# Mutational analysis of an antibody Fv against a cupin domain protein

The target was a cupin type-2 domain-containing protein from Chloroflexota.

Target sequence: MGVIHRLQSQEHGELRWEGVPVRAYGPENSRAKDATRQILIGNDEGAQNFHLRYFAVQPGGHTSLDQHAHDHGVYVLHGRARLRLGDEEHEVRAGDAIYIPGNEVHQFFALGDEAFGFLCVVPAKR

Starting Fv, numbered sequentially along each chain: VH: EVQLVQSGAEVKKPGESLKISCKGSGYTFEDYWIAWVRQMPGKGLEWMGMIEPFDGDDRYSPSFQGQVTISADKSITTAYLQWSSLKASDTAMYYCARVRLADGAGFKYWGQGTLVTVSS VL: DIVMTQTPLSSPVTLGQPASISCRSSQSLLDVEGIQFLSWLQQRPGQPPRLLIYKASERASGVPDRFSGSGAGTDFTLKISRVEAEDVGVYYCMQDLLVRYTFGGGTKVEIK

Structure prediction before any mutation:
Amino acid sequence: MGVIHRLQSQEHGELRWEGVPVRAYGPENSRAKDATRQILIGNDEGAQNFHLRYFAVQPGGHTSLDQHAHDHGVYVLHGRARLRLGDEEHEVRAGDAIYIPGNEVHQFFALGDEAFGFLCVVPAKR
Amino acid sequence: EVQLVQSGAEVKKPGESLKISCKGSGYTFEDYWIAWVRQMPGKGLEWMGMIEPFDGDDRYSPSFQGQVTISADKSITTAYLQWSSLKASDTAMYYCARVRLADGAGFKYWGQGTLVTVSS
Amino acid sequence: DIVMTQTPLSSPVTLGQPASISCRSSQSLLDVEGIQFLSWLQQRPGQPPRLLIYKASERASGVPDRFSGSGAGTDFTLKISRVEAEDVGVYYCMQDLLVRYTFGGGTKVEIK
């Protein structure tokens, strides 16, 4: 059966969806700084082929420096960031779509005074 | 007290399947990645991959991608390493370790090791 | 992947004398927060690995102060100021900058 998580509010510049827990990254499990994640569509919804995730990074924060076999499709919902993508650096902002190939080193750094938020699509099995 | 307890030694033949386990206790299991490390007889350490039990998110070393399956069952605080078809070259000691990502100190807690012997 | 090169392969040492182990990475292990993502492990015969040093120079709890780590960027050193019998084993450096952990080939420390 299909599932709808309705967008409800924002808190500290971060979007919130009904029925979706917010995970704050800590040093036990991440090298991200001031970042949170919401799995909008994943295992709890019965997704078999892909997951859709929302990440928020507060001003001055960043995602982990990361490299893994699966690829990402990224769509920026709000804010701006500096993106390390392989050996290159780019500025990205709301409305940008970004493809991150498998095994490519990547990291986002929030820029400016507002939270940087993006959607991320990955394979369900990765 | 944080503990990682691995399943017992295995003697197998080539072509057989195998699933070995690593049970964590004394901490919130799903909050930490569990890594698997291979040590072939007389050789050094090789990181095989790891899993975050919270989401089932896994990562593999390129050398082991497609060769093994890493999984976890957070309801019984256990991580697994699995082969669908063992080879003689899989003979090794296998360790699990709890990973804390922030500062490298996460490799403080290790399982006791599981010796896997694959021979005709 | 980051290649870790460790020398010497074997270090026979007289009891009470110092030992020094070198580790070189194929790229800098410094992250944006200023952390050197280099660790040292000890593996005594028949035992699992044991964390000695992390962040290039921080001793893990319970590690004697005769063990010290130093270095930055791509060049790192583990020193044992006075080798004791219990220090026999294999020592590995490990990088965890990319969270695709790679190990040095190991250095066997033994009493001659």

All structures and binding outcomes below came from prediction, and none was measured.

(1) Heavy-chain F54Y, in CDR-H2, was predicted to be harmless, and the starting design remained the running best. Either aromatic ring lay against target R23, and the added hydroxyl found no hydrogen-bond partner on the target.

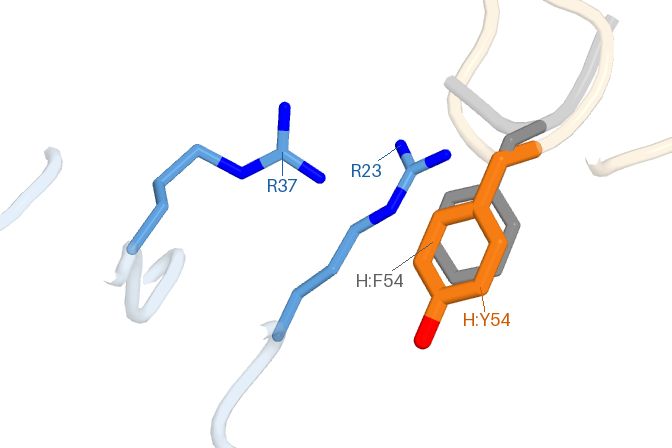
Heavy-chain F54Y beside target R23 and R37, with the old side chain gray, the new one orange and target residues blue. The close-ups each come from a single predicted structure, whose polar contacts are dashed; the text counts only contacts that most of the models share.

(2) Light-chain V32Y and F37Q, both in CDR-L1, came out behind in the prediction. Y32 added target Q107 to its contacts with H62 and F109, while Q37 hydrogen-bonded to target R31 instead of packing against it. Heavy-chain salt bridges rearranged, and heavy-chain W33 lost its hold on target N29, which may have outweighed the gains.

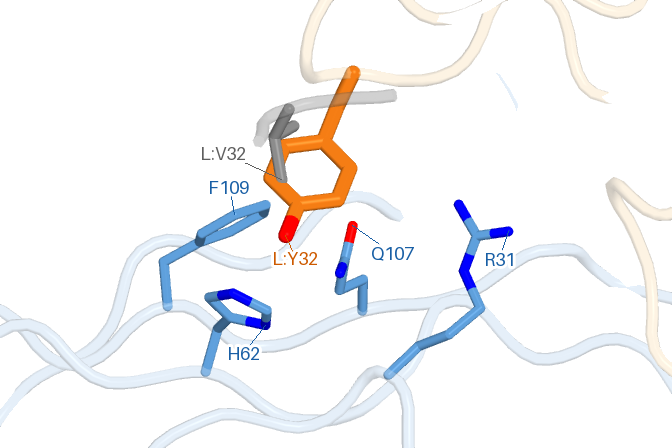
Light-chain V32Y with target R31, H62, Q107 and F109.

(3) Heavy-chain E52W, in CDR-H2, was predicted to weaken binding. The tryptophan rested against target Y25 and N29, but the glutamate's salt bridge to target R23 disappeared, as did that of heavy-chain D55. Aromatic packing was apparently a poor substitute for charge pairing here.

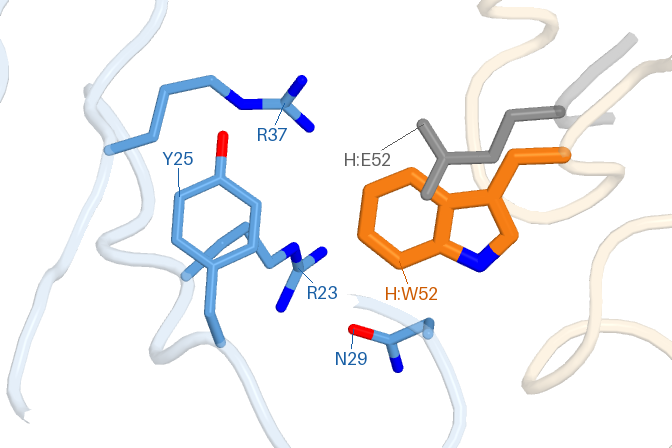
Heavy-chain E52W with target R23, Y25, N29 and R37.

(4) The variant combining heavy-chain D55W (CDR-H2) and light-chain D96W (CDR-L3) came out behind in the prediction. W55 covered target P21, R23, R37 and I39, and W96 kept a backbone hydrogen bond to target R31. Both mutations removed salt bridges to target arginines, a likely cost that could not be apportioned between them.

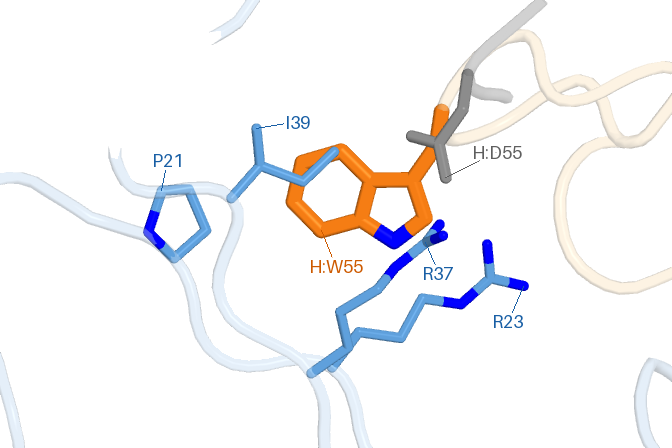
Heavy-chain D55W with target P21, R23, R37 and I39.

(5) Light-chain F37L, in CDR-L1, left predicted binding about the same and was not kept. The phenylalanine had leaned on target R31, whereas the smaller leucine hardly reached it, suggesting that the ring was dispensable.

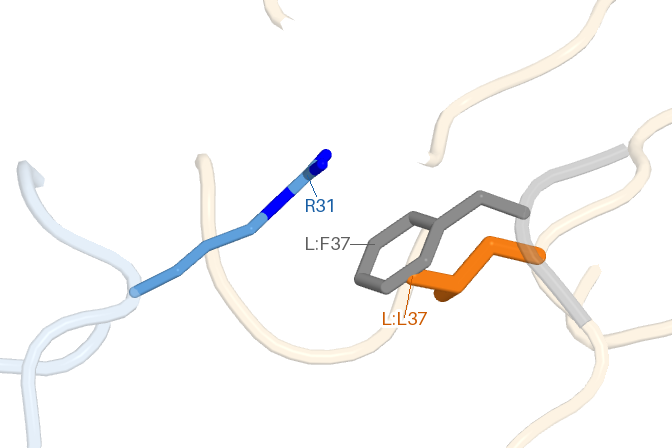
Light-chain F37L with target R31.

(6) Together, heavy-chain D55E (CDR-H2) and R100W (CDR-H3) were predicted to be harmful. The longer acid paired with target R37 and R126 instead of R23 and R37, and heavy-chain E52 also lost its bridge to R23. W100 retained contact with target E28 but not P27. Reduced charge pairing at R23 was again a plausible cause, although neither mutation was tested alone.

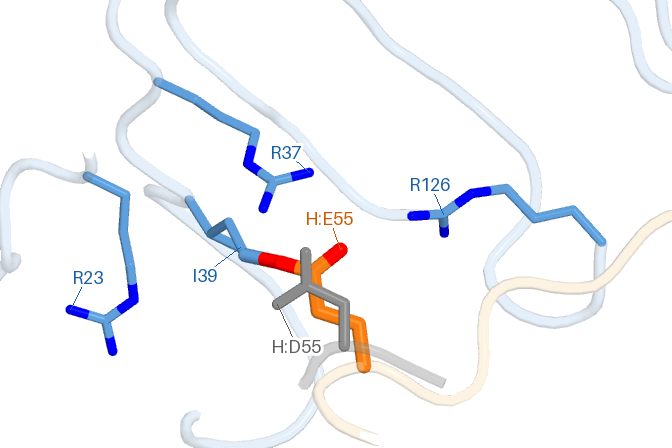
Heavy-chain D55E with target R23, R37, I39 and R126.

(7) Heavy-chain A102G, in CDR-H3, was predicted to strengthen binding and became the running best. Removing the methyl group ended packing against target P27 but preserved the hydrogen bond between their backbones. The contacts did not explain the gain, though glycine may have allowed a less strained loop conformation.

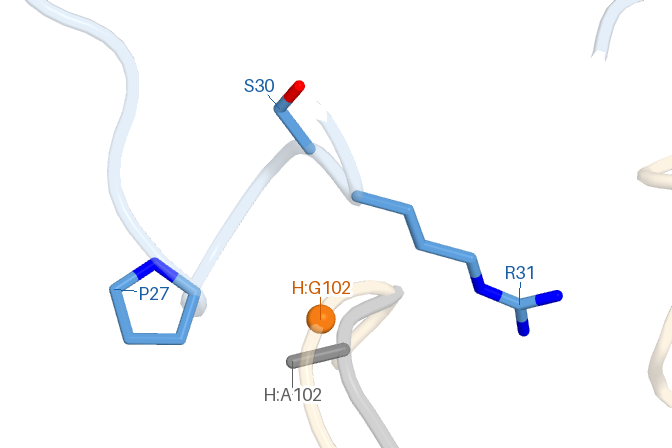
Heavy-chain A102G with target P27, S30 and R31.

(8) Light-chain R100P, in CDR-L3, came out ahead in the prediction and was carried forward. The arginine had touched target Q67 and hydrogen-bonded to N103, while the proline made no lasting target contact. Heavy-chain L101, however, gained packing against target R31. Proline may have helped by stiffening the loop or by removing positive charge near an arginine-rich surface.

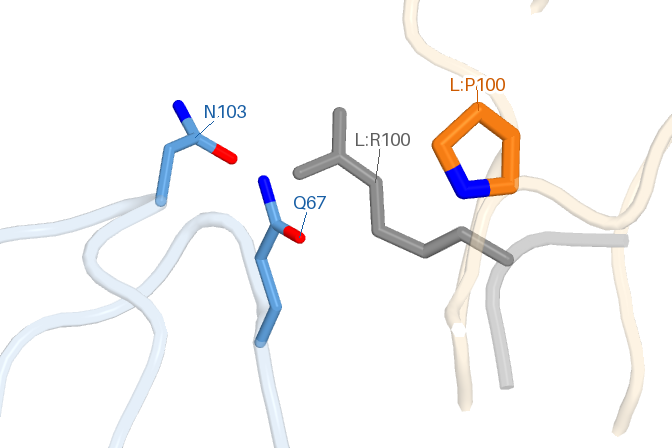
Light-chain R100P with target Q67 and N103.

(9) Heavy-chain F54Y and light-chain F37L, now combined, were predicted to be helpful, and both joined the running best. Y54 still lay against target R23 and L37 against target R31. Heavy-chain D55 lost its salt bridge to R23, and light-chain L97 its backbone hydrogen bond to R31, so the contacts offered no clear explanation. Each mutation had been neutral in the starting design, and the gain could have reflected either their combination or the altered CDR3 loops.

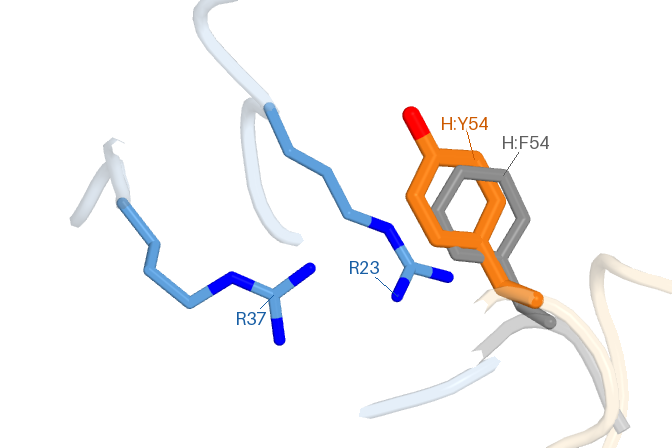
Heavy-chain F54Y with target R23 and R37.

(10) Heavy-chain E52K was predicted to weaken binding greatly. The lysine settled against target N29, and the salt bridge to target R23 was lost. As with E52W, the result suggested a need for an acid here, and reversing the charge probably added repulsion.

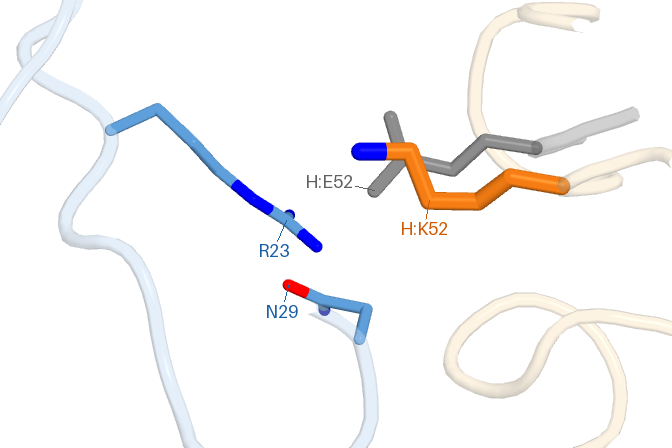
Heavy-chain E52K with target R23 and N29.

(11) Heavy-chain D57Y (CDR-H2) with L101N (CDR-H3) came out far behind in the prediction. D57 had no stable target contact in the running best, whereas Y57 reached target H51 and V122. L101 had fitted against target N29, S30 and R31, with a backbone hydrogen bond to R31, but N101 only grazed N29. Heavy-chain W33 also lost N29. Release of this target loop was a likely cause, although the mutations were not separated.

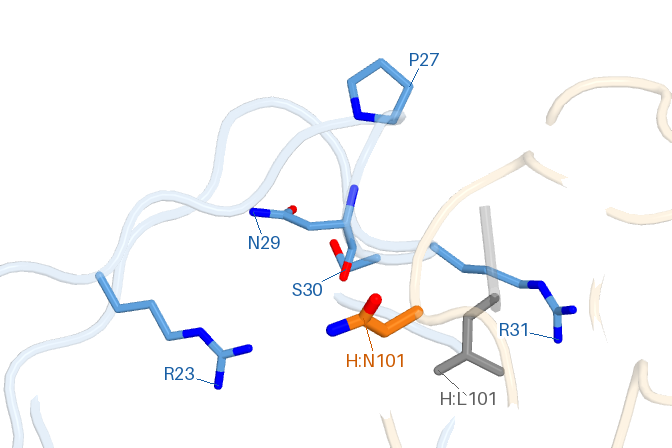
Heavy-chain L101N with target R23, P27, N29, S30 and R31.

(12) Heavy-chain G56S, in CDR-H2, was predicted to be harmless but was not adopted. Neither glycine nor serine engaged the target consistently, which fitted the lack of effect.

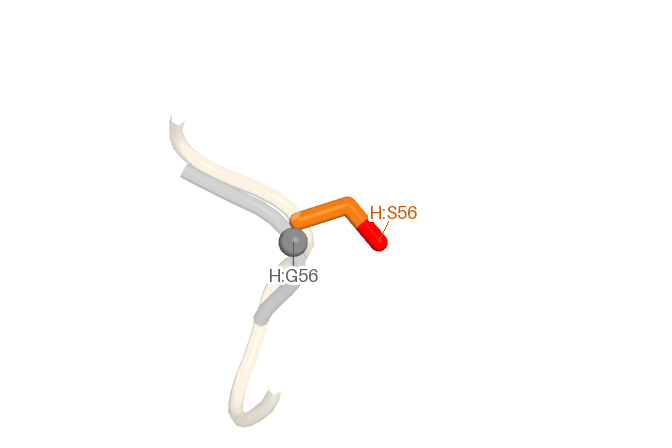
Heavy-chain G56S, with no target residue near enough to be drawn.

(13) Heavy-chain L101Y with light-chain L98I (CDR-L3) came out level in the prediction, leaving the running best unchanged. Y101 maintained the packing on target N29, S30 and R31, and took over the backbone hydrogen bond to target P27 from heavy-chain G102. I98 added target D66 to its contacts with L65, Q67 and V105. Both replacements appeared to preserve the leucines' roles.

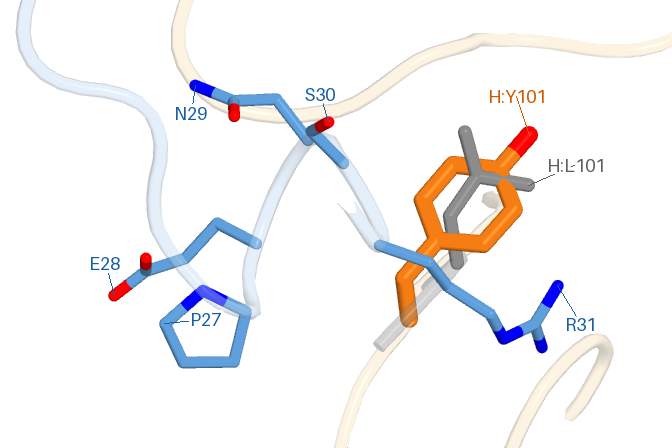
Heavy-chain L101Y with target P27, E28, N29, S30 and R31.

(14) Pairing heavy-chain G56S with L101Y made little difference to predicted binding, and neither was kept. S56 stayed clear of the target, while Y101 again covered target N29 to R31 and replaced heavy-chain G102 as the backbone partner of P27. Heavy-chain D31 approached the like-charged target E28 without an evident net penalty.

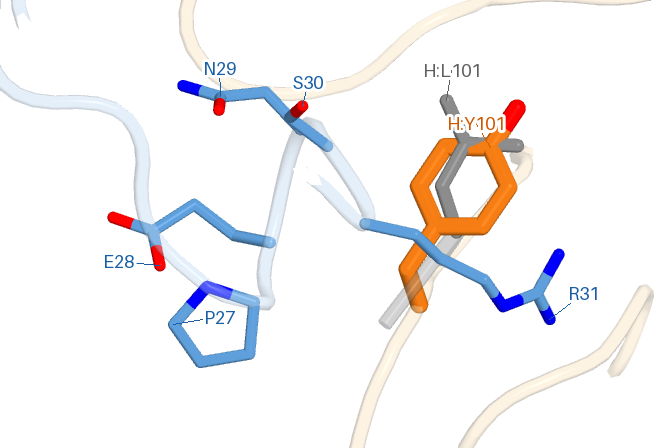
Heavy-chain L101Y beside the target loop from P27 to R31.

(15) Heavy-chain L101Y alone was predicted to be harmless, and the running best stood. The tyrosine kept the leucine's packing partners, while its backbone hydrogen bond went to target E28 rather than R31. This position seemed to accept either a large aliphatic or an aromatic side chain.

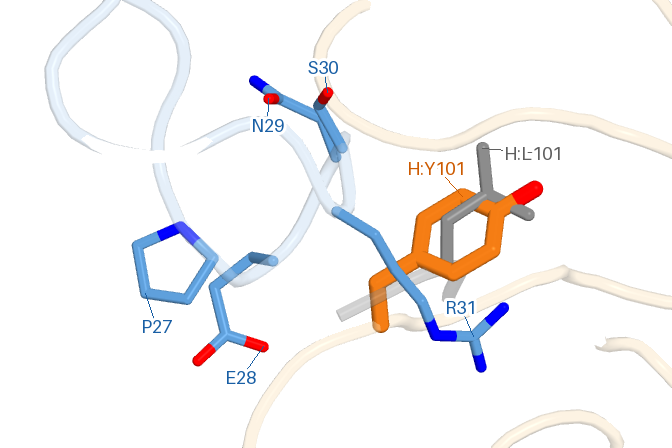
Heavy-chain L101Y with target residues P27 through R31.

(16) Heavy-chain Y54D (CDR-H2) and V99R (CDR-H3) were together predicted to be very harmful. D54 kept the contact with target R23 and added salt bridges to R23 and R37. However, where V99 had only brushed target E28, R99 placed a positive charge near target R31. Heavy-chain Y32, W33 and R100 lost their packing on target E28, N29 and P27, respectively. Repulsion and loosening at this loop may have overwhelmed the new bridges, but neither mutation was isolated.

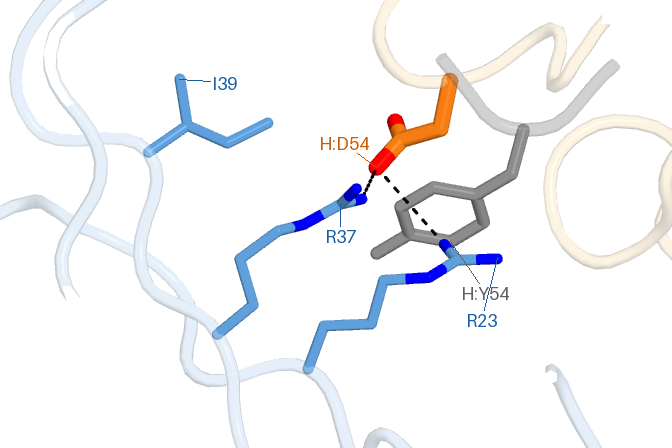
Heavy-chain Y54D with target R23, R37 and I39.

The best design overall was variant 9, carrying heavy-chain F54Y and A102G and light-chain F37L and R100P. It came out far ahead of the start in the prediction, and its interface was modelled with confidence.

Final Fv: VH: EVQLVQSGAEVKKPGESLKISCKGSGYTFEDYWIAWVRQMPGKGLEWMGMIEPYDGDDRYSPSFQGQVTISADKSITTAYLQWSSLKASDTAMYYCARVRLGDGAGFKYWGQGTLVTVSS VL: DIVMTQTPLSSPVTLGQPASISCRSSQSLLDVEGIQLLSWLQQRPGQPPRLLIYKASERASGVPDRFSGSGAGTDFTLKISRVEAEDVGVYYCMQDLLVPYTFGGGTKVEIK

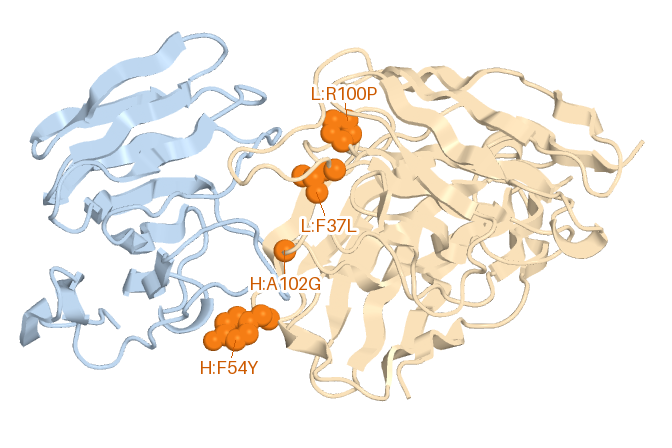
The final complex, with the target pale blue, the binder pale orange and side chains that differ from the start as orange spheres.

Overall, the predictions favored acids facing the target's arginines: heavy-chain E52 at R23 most clearly, with heavy-chain D55 at R37 and light-chain D96 at R31 supported only by paired mutations. They also favored a close fit to the target's P27–R31 loop, supplied by aromatic heavy-chain Y32 and W33, leucine or tyrosine at heavy-chain 101, and glycine at 102. Hydrophobic light-chain V32 covered target H62 and F109, light-chain L97 and L98 covered the patch around target L65, and heavy-chain R59, never varied, paired with target D66. Proline was preferred to arginine at light-chain 100, and heavy-chain Y54 and light-chain L37 were favored together in that setting. The changes to avoid, according to the predictions, were exchanging salt-bridging acids for bulky aromatics, placing positive charge near target R23 or R31, and gaining contacts elsewhere at the expense of the hold on target N29.